Side-chain requirements of a minibinder for a Burkholderia DDE-type integrase

A protein surface that mixes hydrocarbon with charge poses a chemical problem: a partner must cover the nonpolar groups without stranding the polar ones away from water. The site studied here, on a DDE-type integrase/transposase/recombinase from Burkholderia, was such a surface, largely helical, with leucine, isoleucine and methionine lying beside glutamate, lysine and arginine. All structures and outcomes below came from computation, and none was checked by experiment.

Target sequence: MPDEKRSFVAEHAGSIWYGDVLHGPTLLLNGRRRKVYLVSLMDDASRLIAHSAFCLSENALEIEGVLKQALMRRGIPGKLVVDNGSAYRSATLQGICARLGIRLVHCQPYQPTSKGKLERWHRTLRSLFLAELDTTHIRELGDLNARLWAWIETIYHQSRHSALGEHTPLSRYQQ

Starting binder, 79 residues: MDPEAVAEARRLYAKLKEMEEKGEVNESDPGYKNVLLFLLAAVDQILGIEPDPEAVKAIKAMPSSEIFKEAKELVKKLE

Here is the predicted structure of the unmutated complex.
């Protein structure tokens, strides 16, 4: 029974998430060369990944799917900050956010402060996940994502993050 | 109506309906409720129903079983 929790779930109001897409490598998936895209939503305060997934495109439906999973796992944020990319400008995404009470904010070009946290995440992902990935044994997108999710939960969320002092993303998120 | 958006909403509804039929839903699960809210938001957008902050507040206060009933009726309008 989660009745004496610090109301962590009930206090998700006002949370800020950042969204971005990393262009990933080309992999041999189901016998075909496919470029993958990493779609990520990150919690601003804790650097916790609300959800992230490799996708076969960066269109609006892929972004909406990641948002759905993040909402299921982490609650509904008050604000979602994204770049000016065309997929984030879709009427469908804007409408879903409005109807969920999520303030969707598009970063202006050349505003580096909102990009720094996501750029740090992407650098960490490249250097610690992609660089160590044995792509010769990845045959399906689902296998790639299962490895990503295991790494996020067992390594990234559990490791101290220099921007958080002595905290991990998970320990900071739980406060 | 955007046909890709319609197809995605119908796929999500079909998955949630299957979960309801199998008894795999927990009325108090906030994650399940959030996915239902996502479905309603997507369908409202497809149908051109204007956002209404008071309606958003009211729907978020509803139990999941009532939200599912609303989703069921709205998804019929996509056909």
């Amino acid at each position: 029974m989660p009745d004496e929790k610090r109301s962590f779930v009930a206090e998700h109001a006002g949370s800020i998430w950042y969204g971005d897409v990393l262009h990933g490598p080309t992999l041999l998936l189901n016998g075909r060369r496919r470029k993958v895209y990493l779609v990520s939503l990150m919690d601003d305060a804790s650097r916790l990944i609300a959800h992230s997934a490799f996708c076969l495109s960066e269109n609006a439906l892929e972004i909406e799917g990641v948002l759905k999973q993040a909402l299921m796992r982490r609650g509904i944020p008050g604000k979602l900050v994204v770049d000016n990319g065309s997929a984030y400008r879709s009427a469908t995404l804007q409408g879903i956010c409005a109807r969920l009470g999520i303030r969707l904010v598009h970063c202006q070009p050349y505003q580096p402060t909102s990009k720094g946290k996501l750029e740090r995440w992407h650098r960490t992902l490249r250097s610690l996940f992609l660089a160590e990935l044995d792509t010769t044994h990845i045959r399906e997108l689902g296998d790639l994502n299962a490895r990503l999710w295991a790494w996020i939960e067992t390594i990234y969320h559990q490791s101290r993050h220099s921007a958080l002092g002595e905290h991990t993303p998970l320990s900071r998120y739980q406060q | 109506m955007d046909p890709e958006a319609v197809a995605e909403a119908r796929r999500l509804y079909a998955k949630l309906k299957e979960m309801e039929e199998k008894g795999e839903v927990n009325e108090s699960d906030p994650g399940y409720k959030n996915v239902l809210l996502f479905l309603l938001a997507a369908v409202d957008q497809i149908l051109g129903i204007e956002p209404d902050p008071e309606a958003v507040k009211a729907i978020k206060a509803m139990p999941s079983s009532e939200i599912f009933k609303e989703a069921k009726e709205l998804v019929k309008k996509l056909e």

The binder's second helix lay across the site, with Phe38 against the target's Glu64, Lys68 and Ile96. Its first helix reached target Leu61 and Lys68, while a loop and the third helix met target Arg99 and Leu100. All swaps were in the binder, and each mutant was made from and compared with the reference, the best design up to that point.

(1) Glu4→Met, in the first helix, was predicted to be harmless. Methionine rested on target Leu61 as glutamate had, so a more hydrophobic partner for that leucine brought no evident gain. The reference kept Glu4.

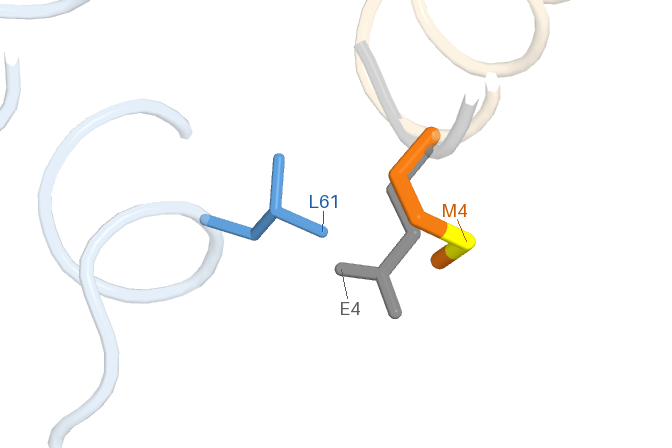
Glu4→Met beside target Leu61, with the old side chain gray, the new one orange and the target blue. Throughout, dashed lines are the polar contacts of just the one model drawn; only those that persist from model to model count as bonds in the text.

(2) Gly31→Ser with Phe38→Met, both in the second helix, was predicted to bind far worse. Gly31 had only grazed target Met72, whereas Phe38 had covered Glu64, Lys68 and Ile96. The mutant could not be placed reliably on the target. Losing the broad ring was a plausible cause, although the serine may have contributed.

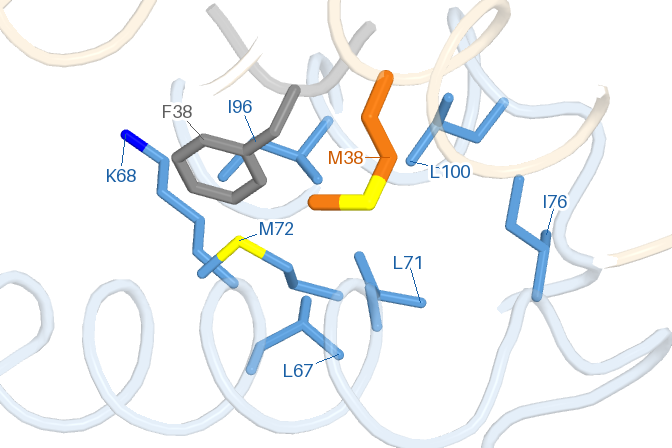
Phe38→Met among target residues including Lys68, Leu71 and Ile96.

(3) Glu4→Ala with Ala42→Leu, in the first and second helices, was predicted to improve binding. Ala4 gave up the contact with target Leu61, while Leu42 lay on Ile96 as alanine had. The larger side chain may have covered that isoleucine more fully, but neither swap was tested alone. Both entered the reference.

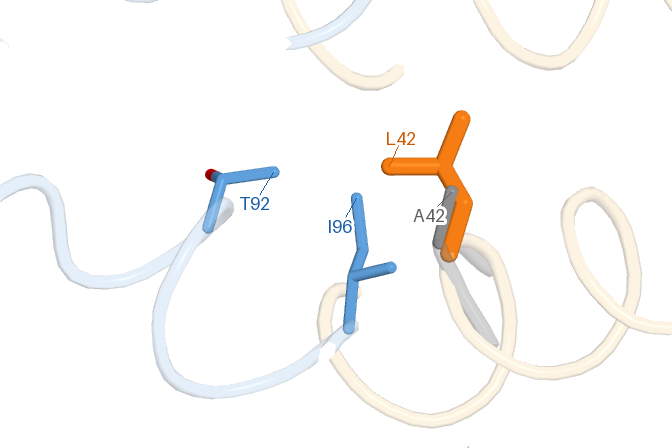
Ala42→Leu near target Thr92 and Ile96.

(4) Val56→Ser, in the third helix, was predicted to leave binding about the same. Valine had leaned on target Arg99, and serine instead hydrogen-bonded to that residue's backbone, apparently an even exchange. Val56 stayed.

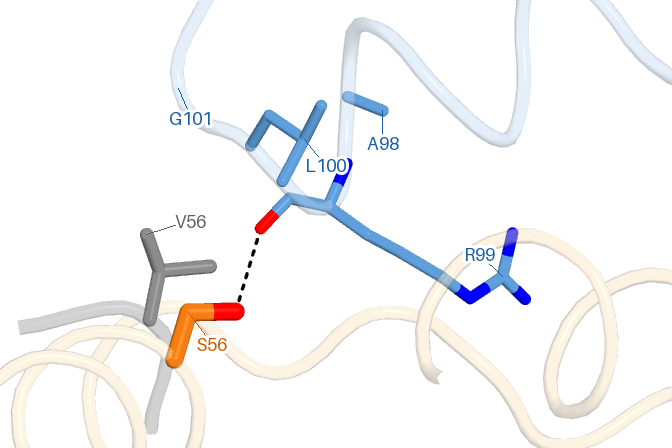
Val56→Ser beside target Ala98 to Gly101.

(5) Phe38→Leu, with Ile49→Met in the loop, was predicted to be harmful. Leu38 still touched target Lys68 but traded Ile96 for Met72, and Met49 kept the backbone hydrogen bond to Arg99. Elsewhere, binder Asn34 lost its hydrogen bond to target Leu71 and binder Leu12 left Lys68. New contacts, including a salt bridge from binder Glu8 to Lys68, did not compensate. The smaller side chain at 38 may have let the helix shift.

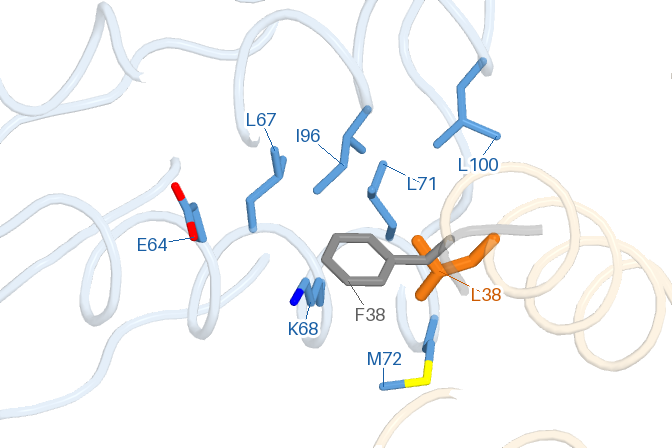
Phe38→Leu among target residues including Lys68, Met72 and Ile96.

(6) Ile49→Trp was predicted to impair binding. The hydrogen bond to target Arg99 survived, being made by the loop's main chain, so the contacts did not explain the loss.

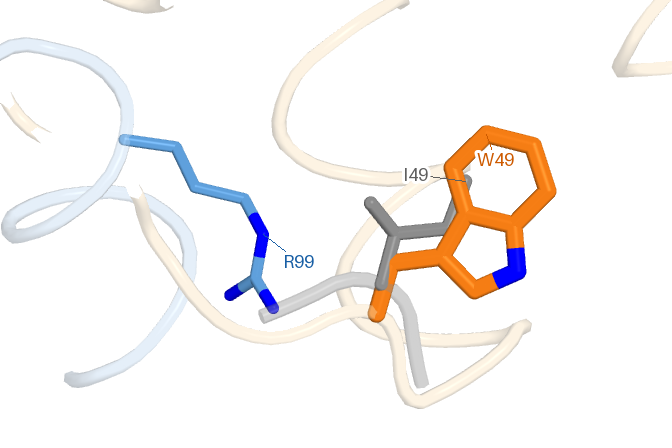
Ile49→Trp beside target Arg99.

(7) Asn34→Asp with Phe38→Tyr, both in the second helix, was predicted to be very harmful. No dependable binding arrangement emerged. Asn34 had hydrogen-bonded to the backbone of target Leu71 and touched Leu71 and Ile76. Aspartate lacks the amide's donor group and would bring charge to a nonpolar patch, a possible explanation that this pair alone could not establish.

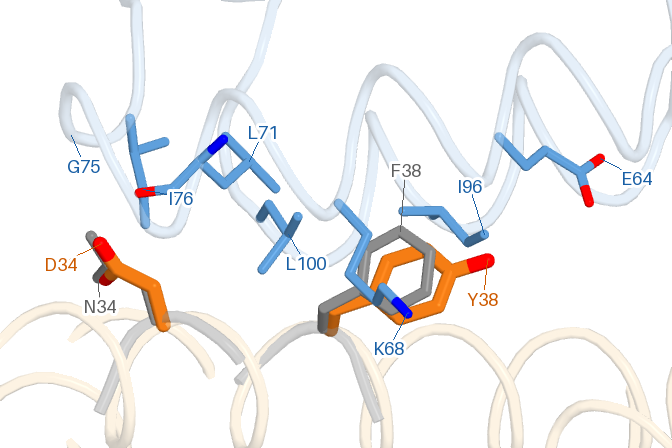
Asn34→Asp and Phe38→Tyr laid onto the earlier design's pose, near target Glu64, Lys68, Leu71 and Ile76.

(8) The second-helix mutant Leu37→Val was predicted to bind much worse. Leucine had only brushed target Ile76 and Leu100, yet without it the binder's position became uncertain. Such light contacts hardly explained this; the shorter, β-branched valine may have weakened the helix or its packing within the binder.

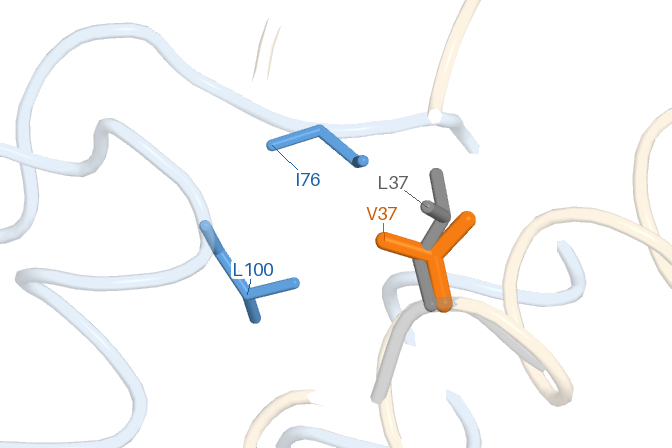
Leu37→Val near target Ile76 and Leu100.

(9) Phe38→Tyr, with Lys60→Tyr in the third helix, was predicted to bind worse. Tyr38 stayed on target Lys68 and Ile96 and added a hydrogen bond to the Glu64 backbone. Tyr60 kept lysine's packing and backbone hydrogen bond at target Leu100 and also reached Ile76. The Glu8 salt bridge reappeared, while binder Asn34 stopped packing against target Leu71. These mostly added contacts gave no clear reason for the decline.

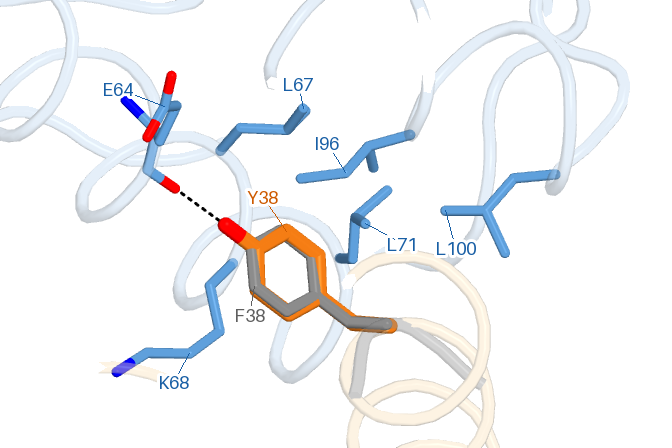
Phe38→Tyr among target residues including Glu64, Lys68 and Ile96.

(10) Asn34→Val was predicted to impair binding severely. Valine still touched target Leu71 and Ile76 but could not hydrogen-bond to the Leu71 backbone. Further along the helix, Leu42 lost target Ile96 and Gln45 lost Gly95, although Glu8 again paired with Lys68. The amide therefore seemed to hold the whole helix in register.

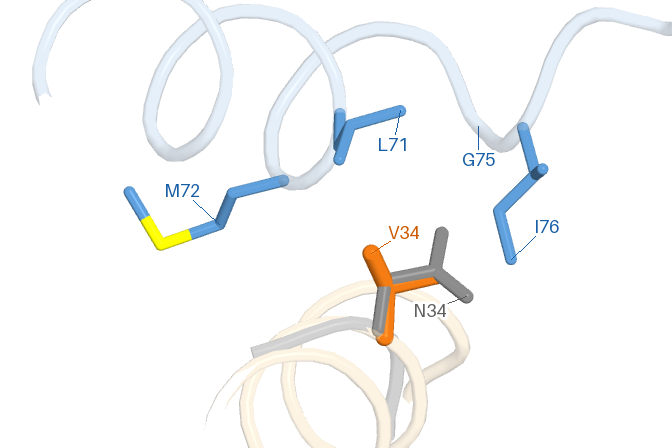
Asn34→Val beside target Leu71, Met72, Gly75 and Ile76.

(11) Gln45→His in the second helix, with Lys60→Arg, was predicted to bind far better. Glutamine had hydrogen-bonded to target Arg99 and the Ala91 backbone; histidine instead lay against Ala91, Thr92, Gly95 and Arg99. Arg60 retained the hydrogen bond to the target's Leu100 backbone and moved its packing from Leu100 to Ile76, while binder Asp44 left Arg99. A flat ring may suit the shallow surface over a glycine, and arginine offers longer reach, but their shares could not be separated. Both were carried forward.

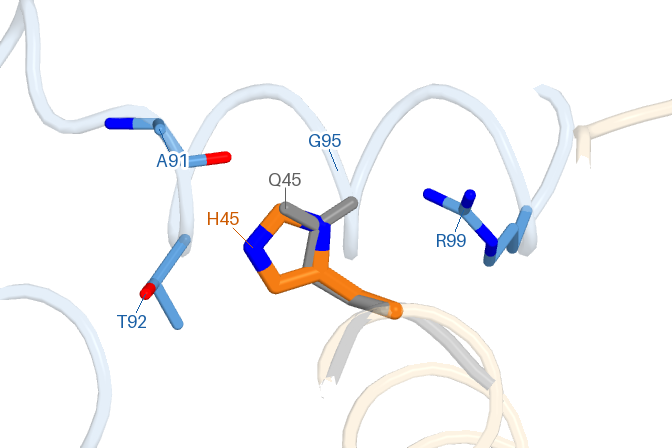
Gln45→His against target Ala91, Thr92, Gly95 and Arg99.

(12) Val35→Ile with Phe38→His, both in the second helix, was predicted to be strongly harmful. Val35 had touched target Met72, and Phe38 by now spanned Glu64, Lys68, Leu71 and Ile96. The mutant found no convincing placement. A smaller, polar ring may have suited this patch poorly, or isoleucine may have crowded Met72.

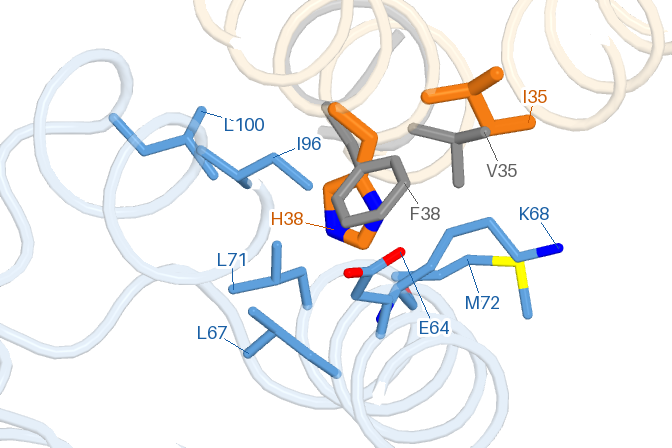
Val35→Ile and Phe38→His laid onto the earlier design's pose, near target Lys68, Leu71, Met72 and Ile96.

(13) Val56→Ala was predicted to be harmful. Alanine scarcely reached target Arg99, and the contacts of binder Ala41 with Arg99 and Phe38 with Glu64 also disappeared. Unlike the earlier serine, alanine had no hydrogen bond to offer in place of valine's bulk, which probably accounted for the difference.

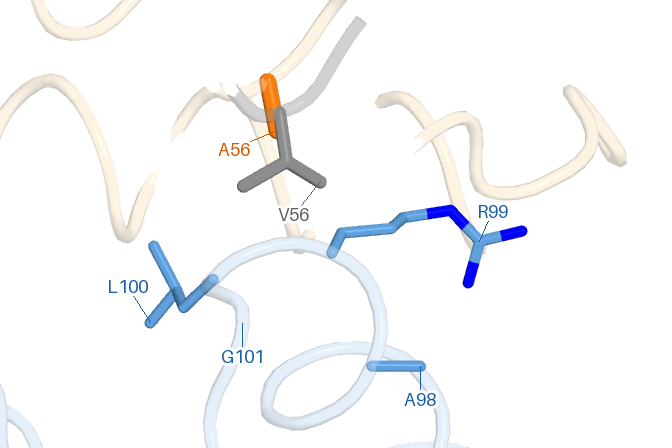
Val56→Ala beside target Ala98 to Gly101.

(14) Phe38→Tyr on its own was predicted to be harmless. The ring remained on target Lys68 and Ile96, lost Leu71 and gained a hydrogen bond to the Glu64 backbone, and Glu8 bridged to Lys68. This tolerance pointed to Asp34 and Tyr60 as the likelier liabilities in mutants 7 and 9, although the reference had since changed. Phe38 was retained.

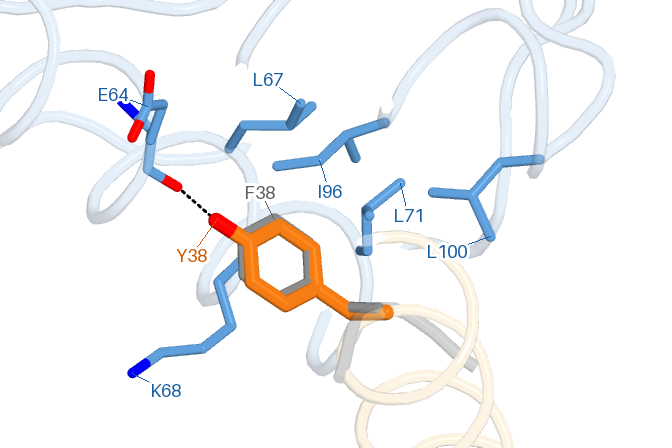
Phe38→Tyr among target residues including Glu64, Lys68, Leu71 and Ile96.

(15) Lys15→Glu with Met19→Leu, in the first helix, was predicted to have little effect on binding. Neither position touched the target consistently before or after, which presumably explained why even a charge reversal was tolerated. Neither swap was kept.

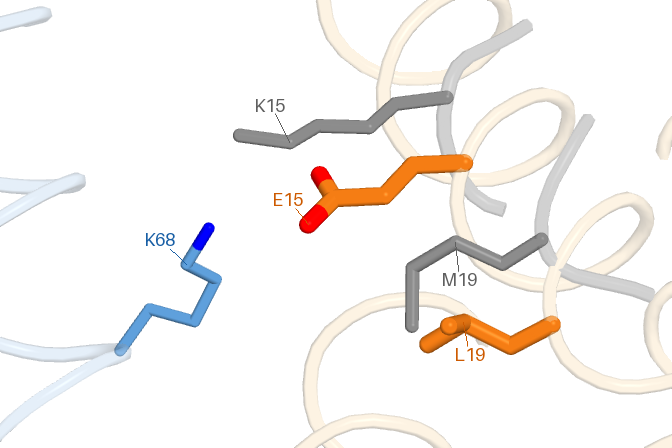
Lys15→Glu and Met19→Leu, with target Lys68.

(16) Asn34→Met with Ile49→Val was predicted to impair binding. Methionine spread over target Leu71, Met72, Gly75 and Ile76 but forfeited the hydrogen bond to Leu71, while Val49 kept its backbone bond to Arg99. Wider packing seemed a poor substitute for the amide, though the loop swap may have shared the cost.

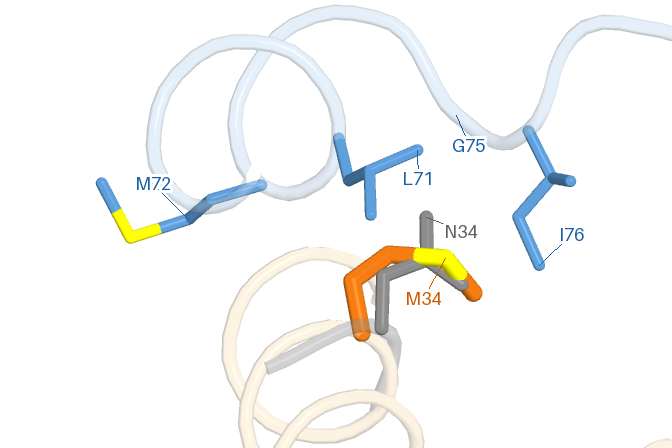
Asn34→Met beside target Leu71, Met72, Gly75 and Ile76.

(17) Ala5→His, in the first helix, was predicted to be helpful. Alanine had hardly reached target Thr92, whereas histidine packed against Leu61, Glu64 and Thr92 and hydrogen-bonded to Glu64. A ring that both packs and donates a hydrogen bond appeared well matched to this mixed edge of the site. The swap was kept.

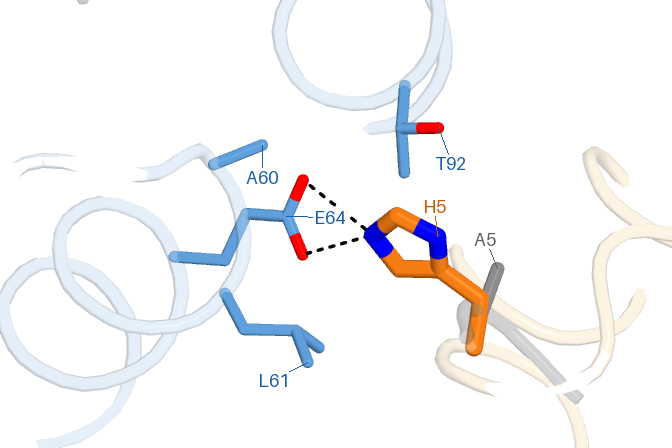
Ala5→His among target Ala60, Leu61, Glu64 and Thr92.

Mutant 17 was the best design overall, carrying Glu4→Ala, Ala5→His, Ala42→Leu, Gln45→His and Lys60→Arg. It was predicted to bind far better than the starting binder, with a confidently modelled interface in which His45 also hydrogen-bonded to target Arg99.

Final binder: MDPAHVAEARRLYAKLKEMEEKGEVNESDPGYKNVLLFLLALVDHILGIEPDPEAVKAIRAMPSSEIFKEAKELVKKLE

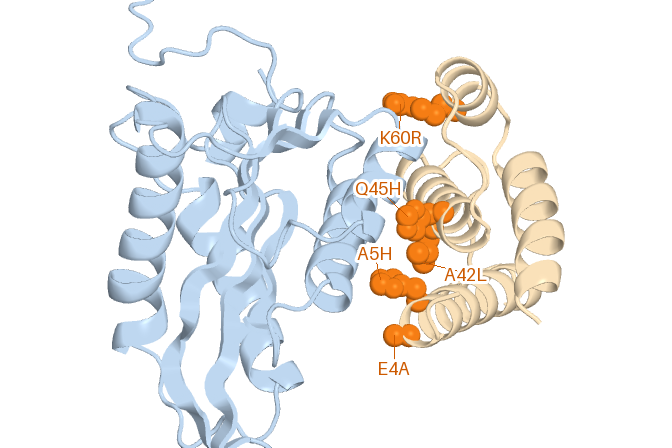
The final complex, with the target pale blue, the binder pale orange and the side chains that differ from the start as orange spheres.

For this target, the predictions favored an interface carried by the binder's second helix. They called for asparagine at 34 to bond to the target's Leu71 backbone, leucine at 37, and phenylalanine or tyrosine at 38 across target Lys68 and Ile96. Around this core they favored histidine at 5 against target Glu64, isoleucine at 49, and a residue at 56 able to pack against or hydrogen-bond to target Arg99. Leu42 on target Ile96, His45 over Gly95 and Arg60 at the Leu100 backbone were also favored, though each was supported only as part of a pair of swaps.

The predictions argued against valine at 34 or 37, tryptophan at 49 and alanine at 56. On the weaker evidence of paired swaps, they also disfavored aspartate or methionine at 34, smaller side chains at 38 and tyrosine at 60. The salt bridge from binder Glu8 to target Lys68 never accompanied a predicted improvement, and extra contacts were no substitute for keeping the Asn34 hydrogen bond and the large ring at 38.